# Side-chain changes in a minibinder against a Methylicorpusculum response regulator

The target, a response regulator from Methylicorpusculum sp., or possibly one domain of it: MGCRGNVRRSEPDFGSVFWFTARLGKILQKNETIKSIKSASESAEAVLRRDHSGTRILVAEDDEINRMLTHHQLLDTGLVLEFAENGKVAVEKARANRYQLIMMDIQMPEMDGIYATKAIRLLPGYAEIPIIAMTANVFSQDRQVCLDAGINDHLPKPVRTEYLYDTLLKWLEK

The starting minibinder, 68 residues long: PSLAELVRKYLKNPKNRRLLVQILEAYLPEEFEKEYSNFEKYSDEEIVKVFEKHPKIFTVKFLERVFQ

The predicted pose of the binder on its target:
Amino acid sequence: MGCRGNVRRSEPDFGSVFWFTARLGKILQKNETIKSIKSASESAEAVLRRDHSGTRILVAEDDEINRMLTHHQLLDTGLVLEFAENGKVAVEKARANRYQLIMMDIQMPEMDGIYATKAIRLLPGYAEIPIIAMTANVFSQDRQVCLDAGINDHLPKPVRTEYLYDTLLKWLEK
Amino acid sequence: PSLAELVRKYLKNPKNRRLLVQILEAYLPEEFEKEYSNFEKYSDEEIVKVFEKHPKIFTVKFLERVFQ
């Protein structure tokens, strides 16, 4: 029985939510034909920048090269990325800051990402925050272990840019 | 400098080779997976040629931003 819709609502900090809900009104500038053309071509990257700029994302990844890639992939989205090089740092940062989504490398040694996910789920305000696993072997991972730890979704490594944007949109729109 | 010259320059450092391979894997559309396999086994010149085959994705400006 899924009863999460009523209980997950939290108010730890309405500041960022209020800012975004004060949305710009529809901008009408005598360019209806141009507006029609633009809406037909809008990319997931553009939607992230338009609707989710300033959103804080934690990325836990122990490989320097993988962190550089992720930084570059999201450079133009307006998202505010912070990195953790291991699970312990990820928990420390989640405790000290508010993140709207966490990307967690579960391939880090000794199940570090799984343990970090469990620890983060125990922190105030993180019961419903999306945690997206990154893994090279989606089919070889124990899905029940990931679900029990509180992981919401998976991204296969290498993390393809088009899938990354779509996954972020999916979870940030909730 | 041409795209090929830039890629060759970066390939002189093994860390840059890893990043270039991951860029190819992350940015090439999924339909190209059948055309290319296992970039880790490619020679440096084969890597250069893959970048050159996709100029709509990989420009000099693109790569400079990666390595800045």

All structures and shifts in binding described here came from computation, not from measurement.

## The site

The binder's second helix lay across a largely hydrophobic patch formed by target Ile65, Met68, Leu69 and His72. Target Asp63, Glu64 and Asn66 provided a polar border, while the end of the helix met target Pro158, Arg160 and Thr161. The binder's fifth helix reached target His72 and Asp76. Each variant was built on the current lead, initially the starting design, and compared with it.

## Glu25→Gln + Tyr36→Ile + Ser37→Glu

Binder Glu25, in helix 2, rested against target Pro158 and made a backbone hydrogen bond to target Arg160. Tyr36 and Ser37, in the binder's third helix, had no lasting contact with the target.

Predicted affinity increased, and this variant became the current lead. Gln25 kept the glutamate's contacts. Elsewhere, binder Arg18 gained a hydrogen bond to target Asn66, while binder Glu33 lost its salt bridge to target Arg160. This exchange did not clearly explain the gain.

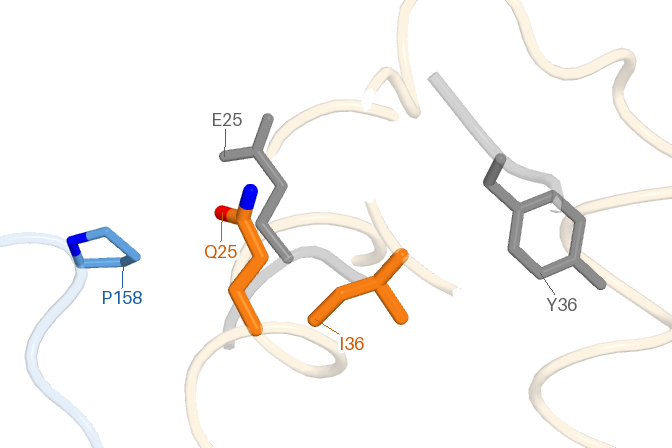
Glu25→Gln and Tyr36→Ile with target Pro158, showing old side chains in gray, new ones in orange and the target residue in blue. Here and below, any dashes link polar atoms that lie close in one sampled model; a bond that most other predictions lack is treated as absent in the text.

## Gln25→Val + Ala26→Leu + Glu30→Tyr

Binder Gln25 lay against target Pro158, binder Ala26 made backbone hydrogen bonds with target Thr161, and the binder's loop residue Glu30 grazed target Arg160.

Predicted affinity decreased sharply, and no reliable binding arrangement emerged. Leucine may have been too bulky where the two backbones approached closely, though the other changes could also have been responsible.

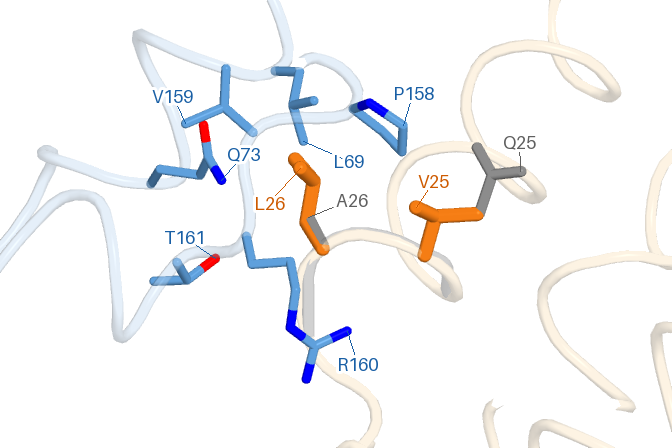
Ala26→Leu and Gln25→Val, overlaid on the earlier pose, with target Leu69, Gln73 and Pro158 through Thr161.

## Gln25→Val + Phe62→Leu

Valine again replaced binder Gln25 beside target Pro158, while leucine replaced Phe62, which leaned on target His72 from helix 5.

The result was a large decrease in predicted affinity, with the binder's placement left uncertain. Valine branches close to the backbone and suits helices poorly, and leucine lacks a flat ring to lay against histidine. Either could have mattered.

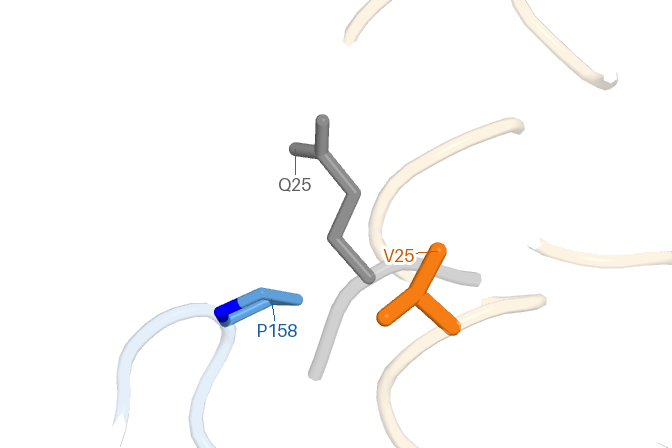
Gln25→Val with target Pro158.

## Gln22→Ile + Gln68→Arg

Binder Gln22, in helix 2, formed a hydrogen bond with target Asn66. The binder's terminal Gln68 had no stable partner on the target.

Predicted affinity fell steeply. Ile22 touched target Leu69 but could not supply the hydrogen bond. Binder Arg18 also lost its bond to target Asn66, and binder Leu19 and Ile23 lost contact with target Leu69. These losses suggested that position 22 needed a polar side chain, although its effect was not isolated.

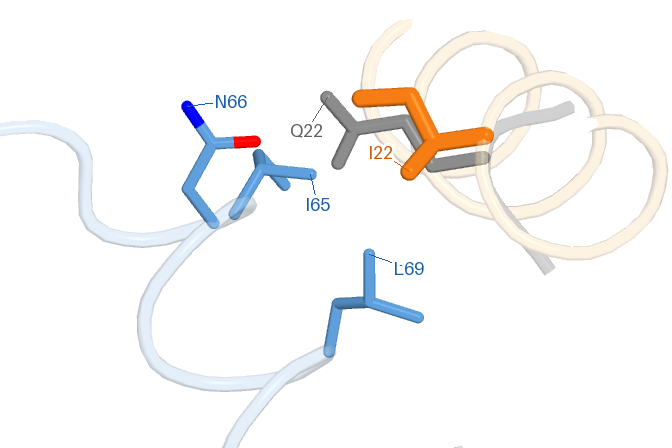
Gln22→Ile with target Ile65, Asn66 and Leu69.

## Gln25→Met + Glu30→His

Methionine replaced binder Gln25 against target Pro158, and histidine replaced Glu30 at the fringe of target Arg160.

Predicted affinity was essentially unchanged, so the current lead stayed. Both new residues kept their predecessors' contacts, though binder Arg18 lost its hydrogen bond to target Asn66. The amide at position 25 appeared dispensable, plausibly because neither a backbone bond nor contact with proline requires one.

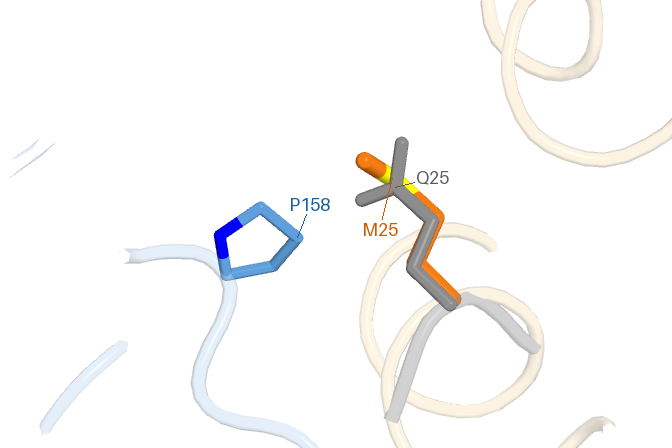
Gln25→Met with target Pro158.

## Pro29→Arg + Phe62→Tyr

Binder Pro29, in the loop after helix 2, only brushed target Arg160, while binder Phe62 sat against target His72.

This pair greatly decreased predicted affinity and gave no dependable model of the complex. Arginine might have loosened the loop or repelled target Arg160, and tyrosine's hydroxyl might have fitted poorly, but there were no contacts to decide the matter.

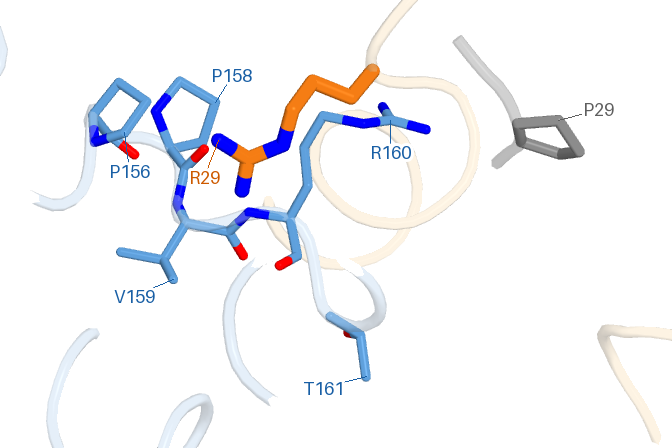
Pro29→Arg, overlaid on the earlier pose, with target Pro156 and Pro158 through Thr161.

## Lys15→Arg + Leu19→Glu

In the binder's second helix, Lys15 formed a salt bridge with target Glu64, and Leu19 nestled among target Ile65, Met68 and Leu69.

Predicted affinity dropped far below that of the current lead, and the binder could not be placed with confidence. Since arginine preserved the positive charge, the likelier cause was Glu19: burying a carboxylate among hydrophobic side chains is costly.

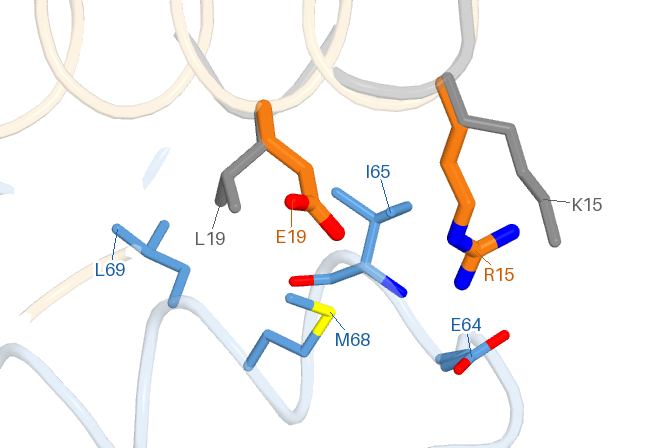
Leu19→Glu and Lys15→Arg, overlaid on the earlier pose, with target Glu64, Ile65, Met68 and Leu69.

## Leu19→Tyr + Gln25→Leu

Tyrosine replaced binder Leu19 on the hydrophobic patch, and leucine replaced Gln25 next to target Pro158.

Predicted affinity held about level, and neither change was kept. Both new residues retained the old contacts, but binder Arg18 and Gln22 lost their hydrogen bonds to target Asn66, and binder Ile23 left target Leu69. The patch seemed to accept an aromatic ring, perhaps at some cost to neighboring contacts.

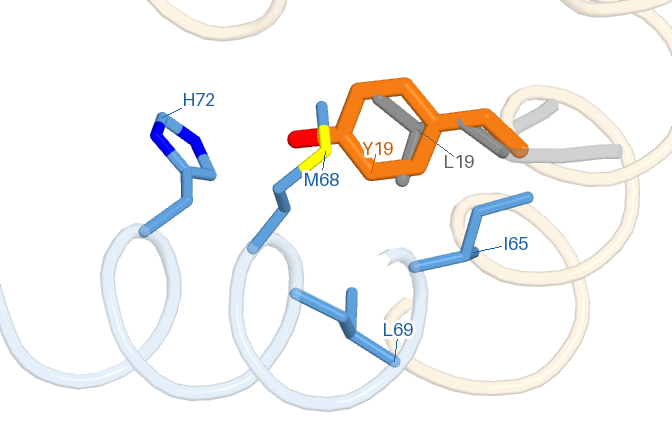
Leu19→Tyr with target Ile65, Met68, Leu69 and His72.

## Gln25→Ser + Tyr27→Lys

Near the end of the binder's second helix, Gln25 touched target Pro158, and Tyr27 spanned target His72, Gln73 and Thr161.

A large decrease in predicted affinity followed, with no trustworthy bound structure. A flexible, charged lysine probably could not replace the broad ring, and serine may also have weakened the helix.

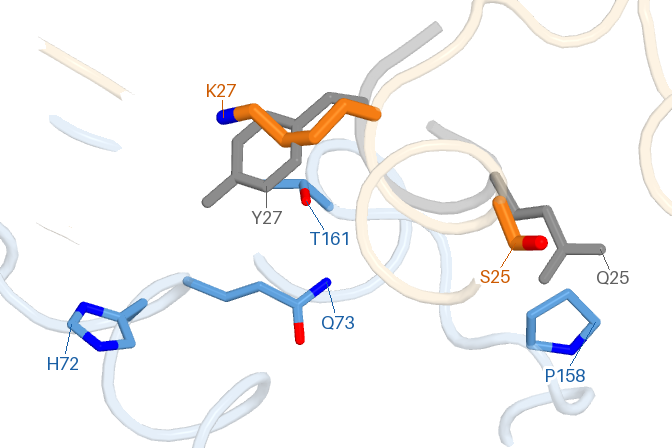
Tyr27→Lys and Gln25→Ser with target His72, Gln73, Pro158 and Thr161.

## Leu19→Phe + Tyr27→Ser + Phe62→Ile

Binder Leu19 covered target Ile65, Met68 and Leu69, while binder Tyr27 and Phe62 both met target His72.

Predicted affinity decreased greatly, and the binder shifted. Phe19 extended its reach to target His72 and Ile62 still touched it, but Ser27 merely skimmed target Thr161. Binder Ile23 moved from target Leu69 to His72, and binder Arg18 lost its bond to target Asn66. Removal of the ring at position 27 was a plausible cause, though not a proven one.

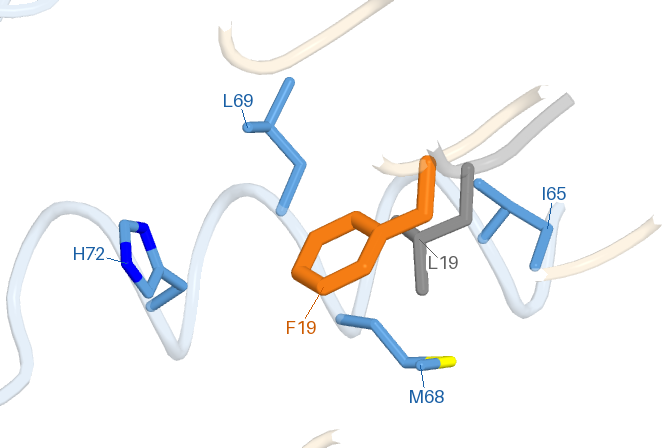
Leu19→Phe with target Ile65, Met68, Leu69 and His72.

## Arg18→Phe + Leu19→Met + Tyr27→Phe

Binder Arg18 formed a salt bridge with target Asp63, lay along target Ile65 and hydrogen-bonded to target Asn66. Binder Leu19 occupied the hydrophobic patch, and binder Tyr27 contacted target His72, Gln73 and Thr161.

The variant showed a steep loss of predicted affinity and no well-defined position on the target. Phe18, the least conservative change, could make neither of arginine's polar interactions, although losing the hydroxyl of Tyr27 may also have contributed.

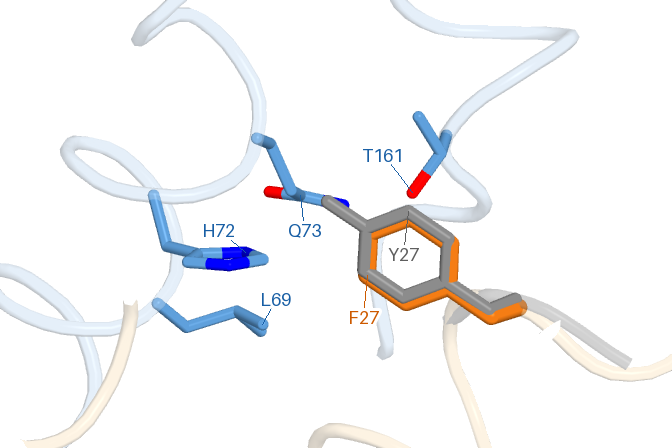
Tyr27→Phe, overlaid on the earlier pose, with target Leu69, His72, Gln73 and Thr161.

## Ile23→Leu + Val66→Ala

Binder Ile23 touched target Leu69 from helix 2, and binder Val66 touched target His72 from helix 5.

Together these changes increased predicted affinity, and both entered the current lead. Leu23 now rested on target His72, and Ala66 kept that contact despite its smaller size. Alanine may have made room for leucine, and both favor helices more than the β-branched residues they replaced.

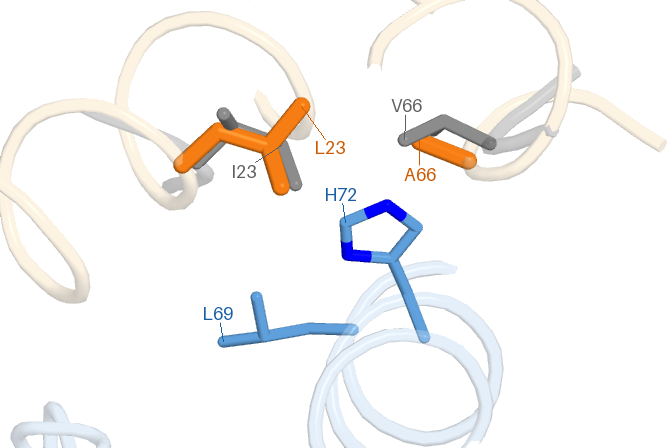
Val66→Ala and Ile23→Leu with target Leu69 and His72.

## Leu23→Ile + Ala66→Met

Binder Leu23 and Ala66 both lay against target His72. This variant restored isoleucine at the former and lengthened the latter to methionine.

Predicted affinity decreased, and the current lead was retained. Met66 reached target His72, but Ile23 only grazed target Leu69. Binder Tyr27 lost its packing against target His72, as did binder Gln22 against target Leu69. The space around the histidine seemed to favor leucine paired with a small neighbor.

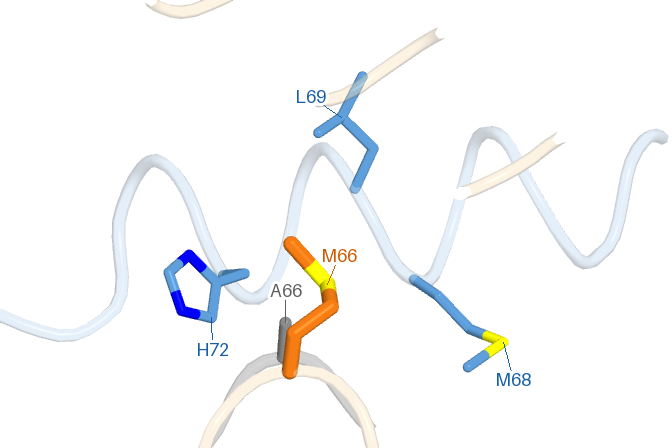
Ala66→Met with target Met68, Leu69 and His72.

## Glu30→Asp + Lys34→Glu + Phe62→Met

Binder Glu30 scarcely reached target Arg160, and Lys34 in binder helix 3 had no persistent target contact. Binder Phe62 lay against target His72 and by now also made a backbone hydrogen bond to it.

There was no appreciable change in predicted affinity, and the variant was set aside. Asp30 formed a salt bridge with target Arg160, Met62 preserved both histidine contacts, and Glu34 found no steady partner. The new bridge may have been worth little in water, or the other changes may have offset it.

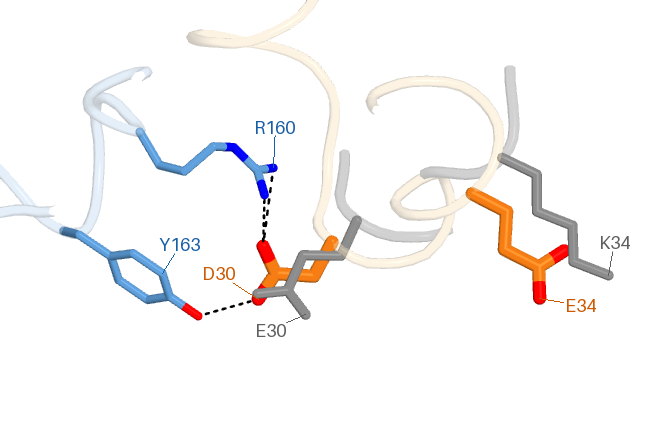
Glu30→Asp and Lys34→Glu with target Arg160 and Tyr163.

## Gln22→Lys + Glu30→Asp + Val50→Ala

Binder Gln22 hydrogen-bonded to target Asn66 and touched target Leu69. Binder Glu30 brushed target Arg160, while Val50 in binder helix 4 made no regular target contact.

Predicted affinity increased, making this the current lead, and the binder settled into a shifted position. Lys22 kept the bond to target Asn66 and lay along target Ile65. Asp30 formed a salt bridge with target Arg160 and touched target Lys30, while Ala50 remained without a partner. Lysine's hydrocarbon stem and polar tip may have suited the edge of the patch, but no single change could be credited.

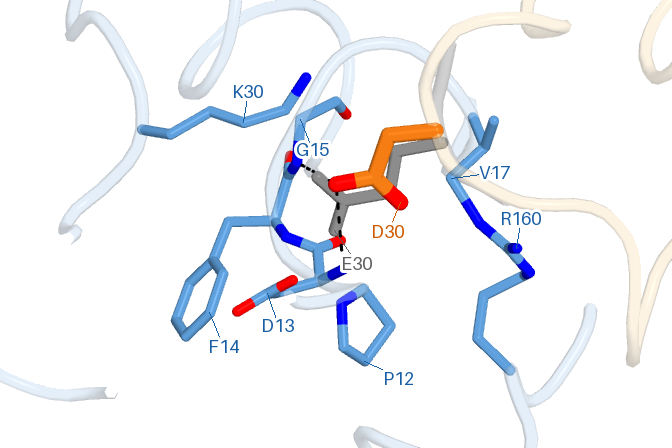
Glu30→Asp, with the old binder overlaid on the new pose, among target residues including Phe14, Lys30 and Arg160.

## Phe62→Met + Gln68→Gly

Binder Phe62 held target His72 through packing and a backbone hydrogen bond, and binder Gln68 had no consistent target contact.

Predicted affinity stayed about the same, and the changes were not carried forward. Met62 kept both interactions and Gly68 added none, while binder Leu23 lost contact with target His72. Flexible methionine again appeared able to stand in for the ring.

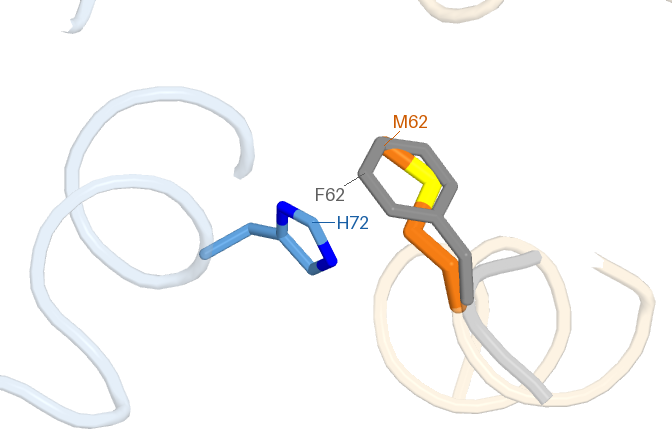
Phe62→Met with target His72.

## The final design

The best design overall: PSLAELVRKYLKNPKNRRLLVKLLQAYLPDEFEKEIENFEKYSDEEIVKAFEKHPKIFTVKFLERAFQ

It carried Gln22→Lys + Ile23→Leu + Glu25→Gln + Glu30→Asp + Tyr36→Ile + Ser37→Glu + Val50→Ala + Val66→Ala. Its predicted affinity was far higher than that of the starting design, and its interface was modelled with confidence.

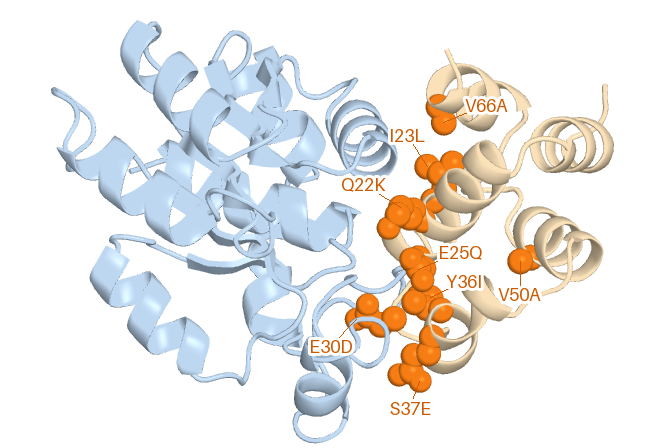
The whole final complex, with the target in pale blue, the binder in pale orange and side chains that differ from the start as orange spheres.

## What this target wanted from a binder

The predictions favored a helix with a large uncharged residue, leucine or tyrosine, at binder position 19 over target Ile65, Met68 and Leu69. Around target His72, they favored binder Leu23 paired with Ala66, along with Tyr27 and either phenylalanine or methionine at 62. The binder's small Ala26 sat close against target Thr161, while position 25 accepted glutamine, methionine or leucine.

At the rim, the favored design paired binder Lys15, Arg18 and Arg65 with target Glu64, Asp63 and Asp76, respectively, and binder Asp30 and Glu33 with target Arg160 and Lys26. Binder position 22 did best with a hydrogen-bond donor for target Asn66.

The predictions argued against a charge at binder position 19, purely hydrophobic residues at 18 or 22, valine or serine at 25, bulk at 26 or 66, and loss of the ring at 27. Arginine at 29 and leucine, isoleucine or tyrosine at 62 also appeared only in variants with much lower predicted affinity. Because each of these changes came with others, every such warning remained an inference.